# Reading a nanobody interface on a glutaredoxin domain

A tryptophan on one of the target's strands is the most distinctive residue of this site, which also takes in helices and loops. The target is a glutaredoxin domain-containing protein from Actinomycetes, and the binder is a nanobody. All structures and binding effects here are predicted by computation, not measured in a laboratory.

Target sequence: MPDLTRTMSHRDDALRVVMWTKPGCAACARTEKLLTRHDVPVLEEDMTAEILQFAADMGFREAPVVLGVRPDGTSTWWAGLDFTRIAEFVGLARKERDHV

Starting nanobody: DVQLQASGGGSVQAGGSLRLSCVASQNVFLRFGMGWYRQVPGSQRERVALISDDRITLAGSVEGRFTISRDNAKNSIYLQMNNLKPEDSAVYYCRAIGEKFYWGQGTQVTVSS

Structure prediction before any mutation:
């Protein structure tokens, strides 16, 4: 399992995204660029057998496999290039900046 | 850490019903997907049901017979198992799925012919 506590906030409610990726994945590159361009914290990990099995169990058939953690501590999983989820997390990052 | 306690297993005749419960040590349903897996000896654990904030998935073999639900106020998820068959006999495990993955202790379900 990736250890996210080393590279991200210890708070349960910190906005962040974890992406499991594979080589040559255009959807992975596009997702990462859109999120980071808009100041969403992103941690990238290589795809593992455990994540592949979990993705299959969820009905996901595309890369990247993505976990988004919202400021309220809730989370969501998605797979592939998902503009609705990307827009959601970009919007959350704007709200975090405006709150400061 | 998240601790998960599964209960509600037991022995039942084919066609019967059981309800499994899984209680989490803290409010995990805001932060985690949750689910049930099962294992027979000699096999890998297999997904039975998963629930997250925007989806439920069920194994094809239990669709129409099993229902997963959650109660955020009680930090619990449930698996209602109806019309049980001998092939449903297994140890059932509750799982929390987020930045980390957690397993509960198993609860045995035994369905006799």
């Amino acid at each position: 399992m990736p250890d996210l506590t080393r590279t991200m906030s210890h708070r349960d409610d910190a906005l962040r995204v974890v992406m499991w990726t594979k080589p040559g994945c255009a959807a992975c590159a596009r997702t990462e660029k859109l999120l980071t361009r808009h100041d969403v914290p992103v941690l990238e990990e290589d795809m593992t057998a455990e994540i592949l099995q979990f993705a299959a169990d969820m009905g996901f058939r595309e890369a990247p496999v993505v976990l988004g953690v919202r400021p309220d501590g809730t989370s969501t999983w998605w797979a592939g290039l998902d503009f609705t989820r990307i827009a959601e997390f970009v919007g959350l990052a704007r709200k975090e900046r405006d709150h400061v | 850490d998240v601790q998960l306690q599964a209960s509600g297993g037991g022995s039942v005749q084919a066609g019967g019903s059981l309800r499994l419960s899984c209680v989490a040590s803290q409010n995990v349903f805001l932060r985690f997907g949750m689910g049930w897996y099962r294992q027979v000896p000699g096999s890998q654990r297999e997904r039975v049901a998963l629930i997250s904030d925007d989806r439920i998935t069920l194994a094809g073999s239990v669709e129409g017979r099993f229902t997963i639900s959650r109660d955020n106020a009680k930090n619990s998820i449930y698996l209602q198992m109806n019309n049980l068959k001998p092939e449903d006999s297994a140890v059932y495990y509750c799982r929390a799925i987020g930045e980390k993955f957690y397993w509960g202790q198993g609860t045995q379900v035994t369905v006799s012919s």

Numbering is sequential along each chain, with no antibody scheme. Residues belong to the binder unless marked as the target's. Each design is built on and compared with the working design, the best so far, which starts as the nanobody above.

## Design 1

L30 in CDR1 rests on target T74 and pairs backbones with target S75, L50 in CDR2 covers target D57 and M58, and F101 in CDR3 lies against target M1, I51 and F54. What do L30D, L50I and F101T do?

The design ranks worse, with no reliable placement on the target. Shrinking F101 and putting a charge at 30 may cost nonpolar contact.

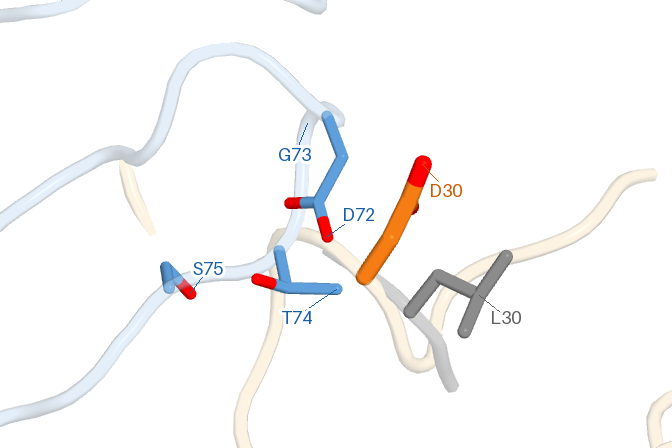
L30D near target T74 and S75, overlaid on the earlier pose, with the old side chain gray, the new one orange and target residues blue. The close-ups each come from a single predicted structure, whose polar contacts are dashed; only those that persist from model to model count as bonds in the text.

## Design 2

In CDR2, D54 forms a salt bridge with target R85, and T57 grazes target D57 and M58. How do D54E and T57N fare?

The ranking is about level, so neither is kept. E54 finds no lasting partner and N57 only brushes target D57, but a new backbone hydrogen bond from R31 to target G73 may compensate.

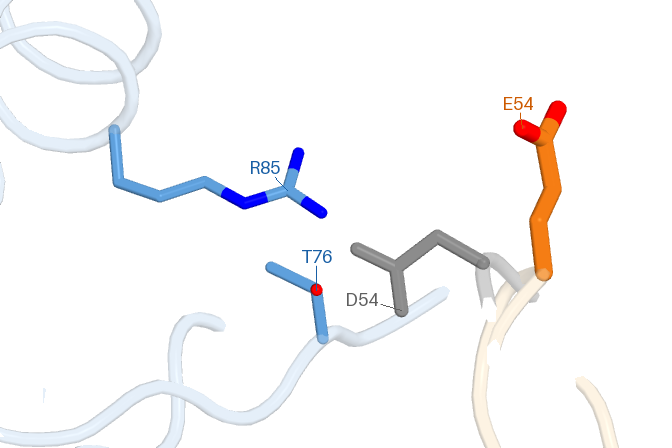
D54E near target T76 and R85.

## Design 3

R31 pairs with target D12, L50 covers target D57 and M58, and E99 pairs with target R16 while touching target L4 and L67. What follows from R31N, L50R and E99I?

The calculation strongly disfavors them and yields no dependable pose. Removing two salt bridges while crowding a charge against target M58 is a plausible cause.

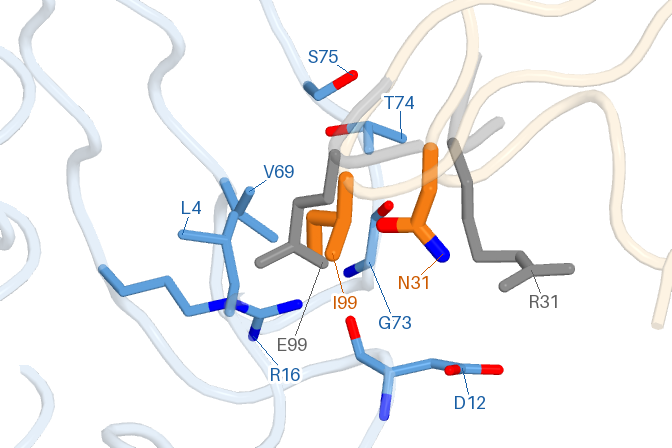
E99I and R31N near target R16 and D12, overlaid on the earlier pose.

## Design 4

The acids D53, D54 and E99 pair with target R70, R85 and R16, respectively. What happens with D53M, D54Q and E99D?

Binding is predicted to weaken sharply, and the pose becomes uncertain. Two charges vanish, and the shorter aspartate may fall short of target R16.

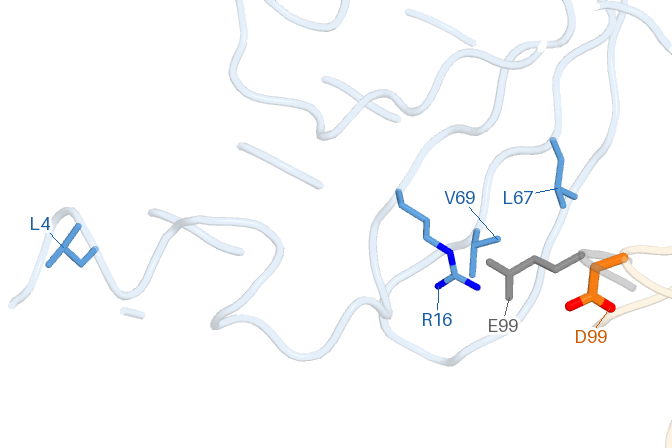
E99D near target L4, R16 and L67.

## Design 5

R31 pairs with target D12, F32 grazes target S75, G98 skims target L67 and W77, and F101 meets target M1, I51 and F54. How does a design with R31E, F32M, G98V and F101L rank?

It ranks far worse and has no trustworthy pose. E31 could repel target D12, and valine may not fit where glycine sits.

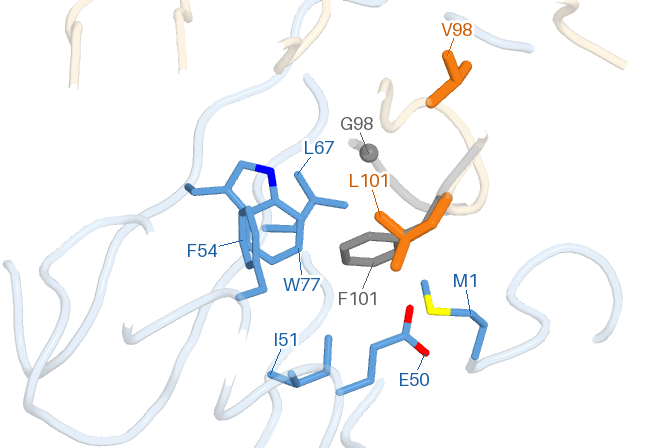
F101L and G98V near target F54 and W77, overlaid on the earlier pose.

## Design 6

F32 lightly touches target S75, G98 skims target L67 and W77, and D53 and D54 pair with target R70 and R85. What is the effect of F32L, D53P, D54L and G98S?

The design is far inferior by the score, with no settled placement. CDR2 loses two polar side chains, and proline may distort its backbone.

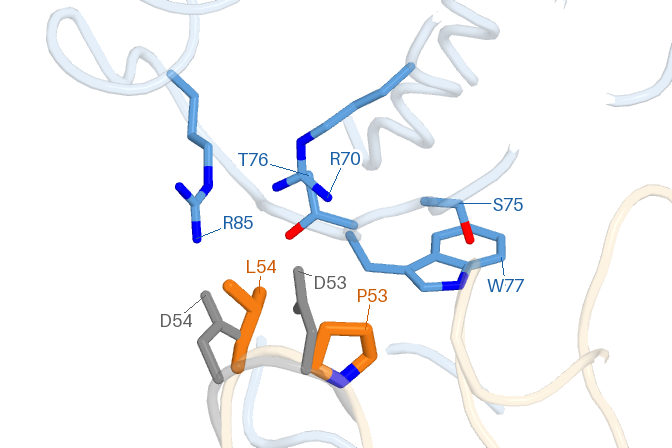
D54L and D53P near target R70, T76 and R85, overlaid on the earlier pose.

## Design 7

R31 pairs with target D12, G33 has no regular partner, and D54 pairs with target R85. What comes of R31A, G33A and D54E?

The calculation favors them, and this becomes the working design. In a shifted pose, A31 makes a backbone hydrogen bond with target G73, A33 meets target F54, and E54 holds target R85. The added methyl at 33 may fill a small gap, though no change is tested alone.

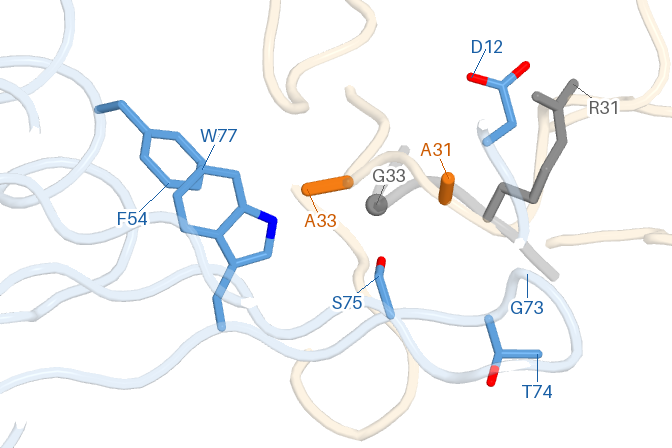
R31A and G33A near target D12, F54 and G73.

## Design 8

L50 now lies against target F54, D57 and M58, while G98 skims target W20, L67 and W77. How do L50D and G98S compare?

They rank far worse, leaving the pose unresolved. Aspartate would put a negative charge beside target D57 and two nonpolar side chains, probably a poor match.

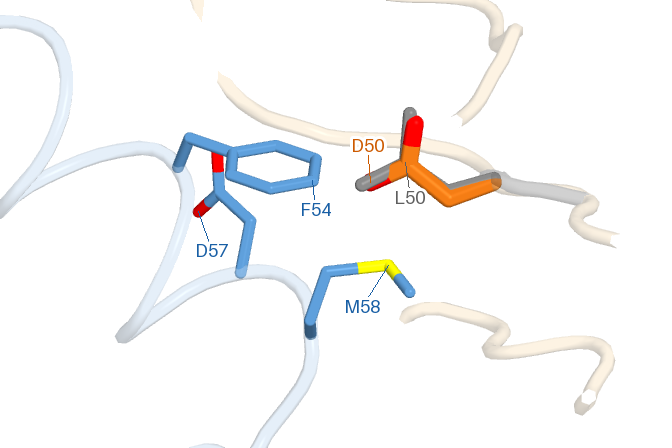
L50D near target F54, D57 and M58, overlaid on the earlier pose.

## Design 9

L30 makes a backbone hydrogen bond to target S75, R95 pairs with target E50, G98 skims target W20, L67 and W77, and F101 covers target E50, I51 and F54. What do L30F, R95V, G98N and F101I do?

They are predicted to weaken binding. The pose moves: F30 settles on target G73 and T74, N98 adds little, and I101 misses target F54. The salt bridges from 95 to target E50 and from D53 to target R70 disappear, which may explain the decline.

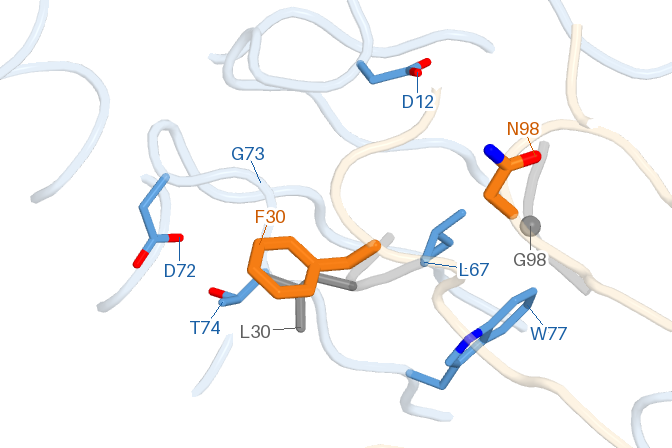
L30F and G98N near target G73, T74 and W77.

## Design 10

S52 grazes target M58, while T57 rests on it and hydrogen-bonds to the backbone of target D57. What is the result of S52T and T57N?

This pair is superior by the score and enters the working design. T52 meets target M58 and W77, and the shifted pose brings F32 onto target L67, V69 and W77. N57 makes only slight contact, so threonine's extra methyl is the likelier contributor, even as D53 loses target R70.

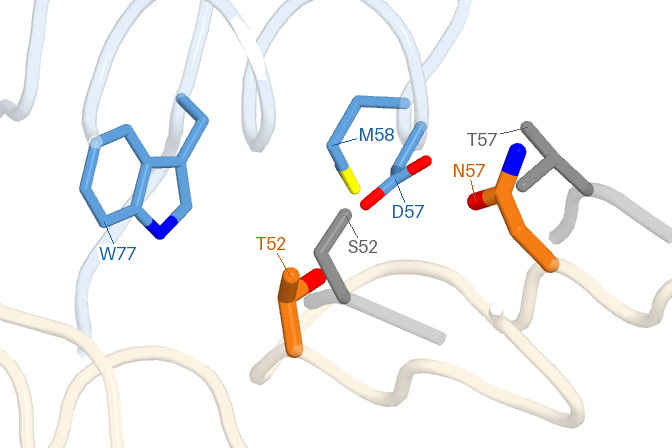
T57N and S52T near target D57, M58 and W77.

## Design 11

L30 now touches target S9 and H10, G98 skims target W20 and W77, and F101 covers target E50, I51 and F54. How do L30I, G98V and F101N fare?

The calculation disfavors them. I30 moves to target R11, V98 brushes target L67, and N101 trades ring packing for a hydrogen bond to target E50. Valine may strain CDR3, but the contacts offer no clear explanation.

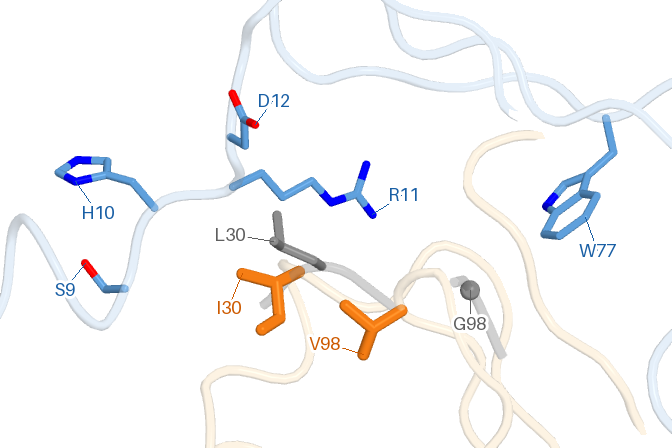
L30I and G98V near target H10, R11 and W77.

## Design 12

E54 pairs with target R70 and R85 and hydrogen-bonds to target T76, while G98 skims target W20 and W77. What happens with E54I and G98T?

Predicted binding weakens greatly, and no credible pose emerges. Isoleucine cannot make those polar bonds, and 98 again receives a side chain where room may be scarce.

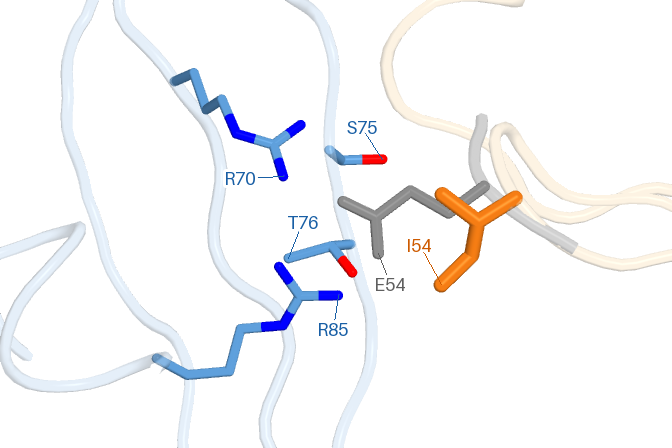
E54I near target R70, T76 and R85.

## Design 13

L50 covers target F54, D57 and M58, R55 grazes target M58 and F60, R95 pairs with target E50, and F101 meets target E50, I51 and F54. Where do L50G, R55Y, R95G and F101L rank?

They rank far worse, without a reliable pose. The two glycines probably strip away both packing and a salt bridge along the target's helix.

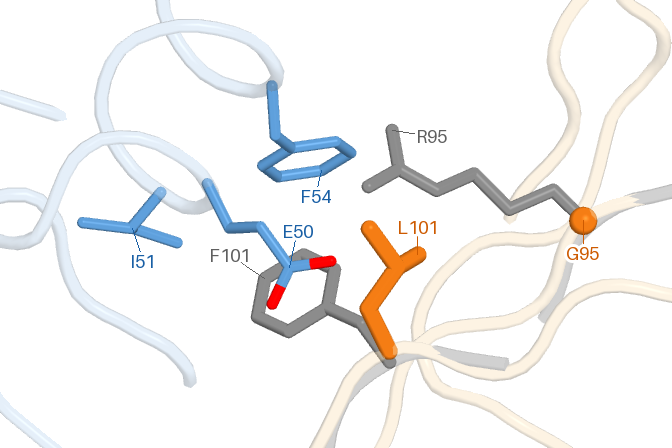
F101L and R95G near target E50, I51 and F54, overlaid on the earlier pose.

## Design 14

L30 touches target S9 and H10, A33 meets target F54 and W77, and T52 meets target M58 and W77. What follows from L30F, A33I and T52S?

By the score, the design is much inferior. F30 reaches target G73 and I33 keeps both aromatic partners, but S52 loses contact and F32 leaves target L67, V69 and S75. The bulkier isoleucine may push the binder into this shifted pose.

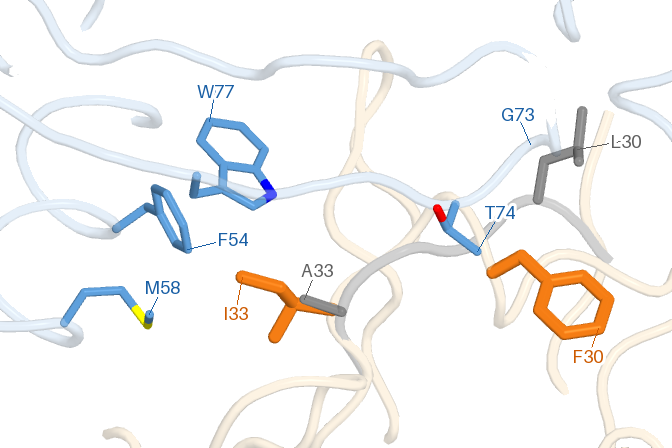
L30F and A33I near target F54, G73 and W77, with the old binder overlaid on the new pose.

## Design 15

L30 touches target S9 and H10, F32 spans target R11, L67, V69, S75 and W77, R55 grazes target M58 and F60, and F101 covers target E50, I51 and F54. What do L30R, F32Y, R55K and F101N do?

They are predicted to strengthen binding, and all four carry forward. The pose shifts and Y32 disengages, but R30 makes a backbone hydrogen bond to target S75, K55 rests on target M58, and N101 bonds to target E50. Framework R47 gains a salt bridge with target D57 as Y37 lets go of it. These polar gains may outweigh the lost aromatic packing.

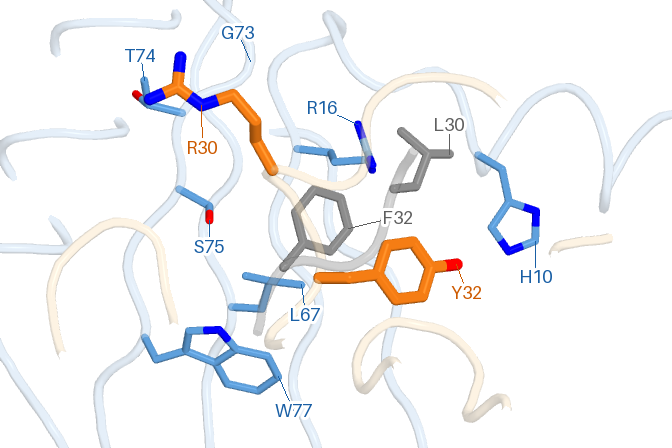
F32Y and L30R near target L67, T74, S75 and W77.

## Design 16

Y32 has no lasting partner, while E54 pairs with target R70 and hydrogen-bonds to target T76. How do Y32T and E54R compare?

They rank better and join the working design. T32 only brushes target S75 and W77. R54 hydrogen-bonds to the backbone of target W77, D53 bonds to target T76, and T52 gains target F54. This fit apparently offsets the like charges of R54 and nearby target R85, suggesting that 54 needs hydrogen bonding more than a particular charge.

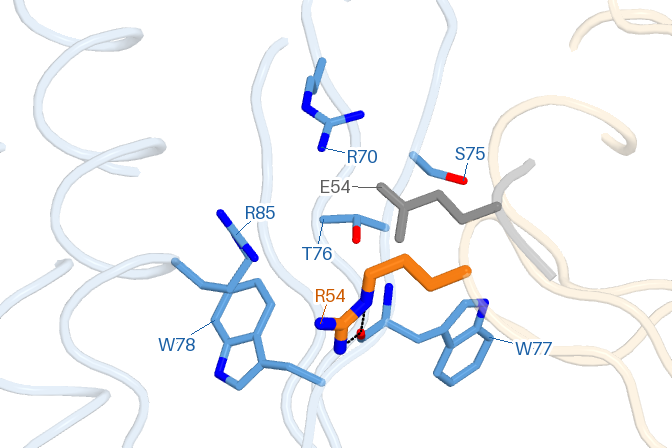
E54R near target R70, T76, W77 and R85.

## Design 17

K55 hydrogen-bonds to the backbone of target M58 and touches target F60, while N57 bonds to the backbone of target D57. What comes of K55L and N57D?

The calculation disfavors them heavily and finds no firm pose. Both side chains lose their hydrogen-bond donors, and the binder's new aspartate may repel target D57.

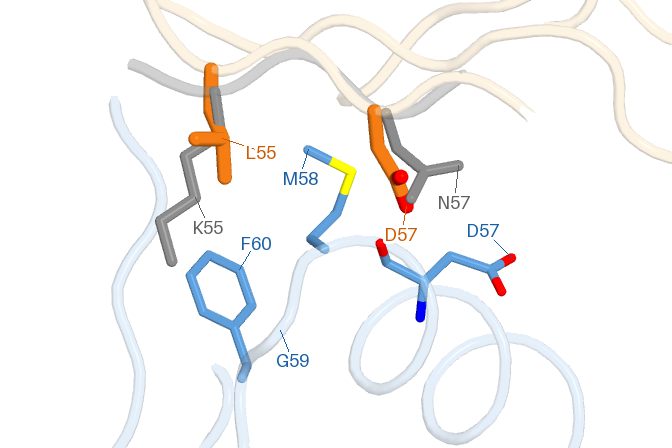
K55L and N57D near target D57, M58 and F60, overlaid on the earlier pose.

## Design 18

A33 meets target F54 and W77, K55 holds target M58 and F60, G98 skims target W20, L67 and W77, and N101 bonds to target E50. What is the effect of A33G, K55W, G98I and N101Y?

The design ranks far worse, and its placement is uncertain. It removes a packing methyl and adds three bulky groups, any of which could spoil the fit.

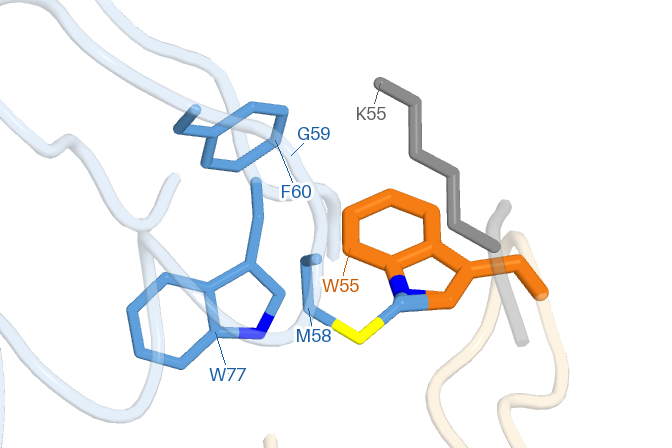
K55W near target M58, F60 and W77.

## Design 19

R30 contacts target G73 and S75, D53 hydrogen-bonds to target T76 and W77, R95 pairs with target E50, and I97 rests on target F54. How do R30L, D53F, R95Y and I97D fare?

They are predicted to weaken binding severely, with no convincing pose. Polar anchors are lost and a charge faces an aromatic ring, probably a mismatch on both counts.

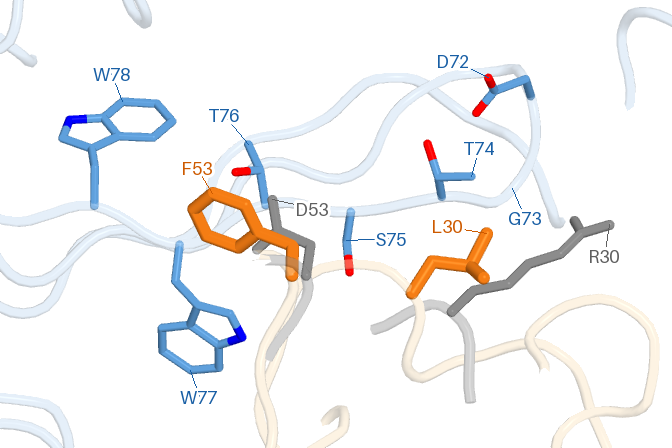
D53F and R30L near target S75, T76 and W77, overlaid on the earlier pose.

## What the predictions favor

Design 16 is the best overall. It ranks far better than the start, and its interface is predicted with confidence.

Its sequence: DVQLQASGGGSVQAGGSLRLSCVASQNVFRATAMGWYRQVPGSQRERVALITDRKINLAGSVEGRFTISRDNAKNSIYLQMNNLKPEDSAVYYCRAIGEKNYWGQGTQVTVSS

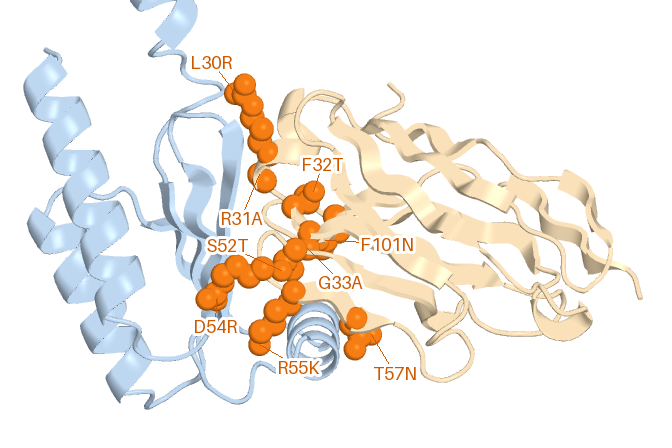
The whole final complex, with the target pale blue, the binder pale orange and side chains that differ from the start as orange spheres.

Because changes always come in groups, each preference is an inference. At the center, the predictions favor compact packing on target F54, M58 and W77: alanine at 33, leucine at 50, threonine at 52 and isoleucine at 97. A large ring at 32 or 101 appears dispensable.

Around that core, they favor hydrogen bonds to the target's strand from S75 to W77, made by R30, D53 and R54, and to the target's backbone at D57 and M58, made by N57 and K55. Salt bridges complete the rim: R47 with target D57, R95 with target E50, and E99 with target R16. N101 adds a hydrogen bond to target E50.

The predictions argue against acids beside target D57, nonpolar residues at 53 or 54, and leucine or aromatic rings at 55. They also favor leaving L50, R95, G98 and E99 alone, since every design that replaces one of them ranks worse.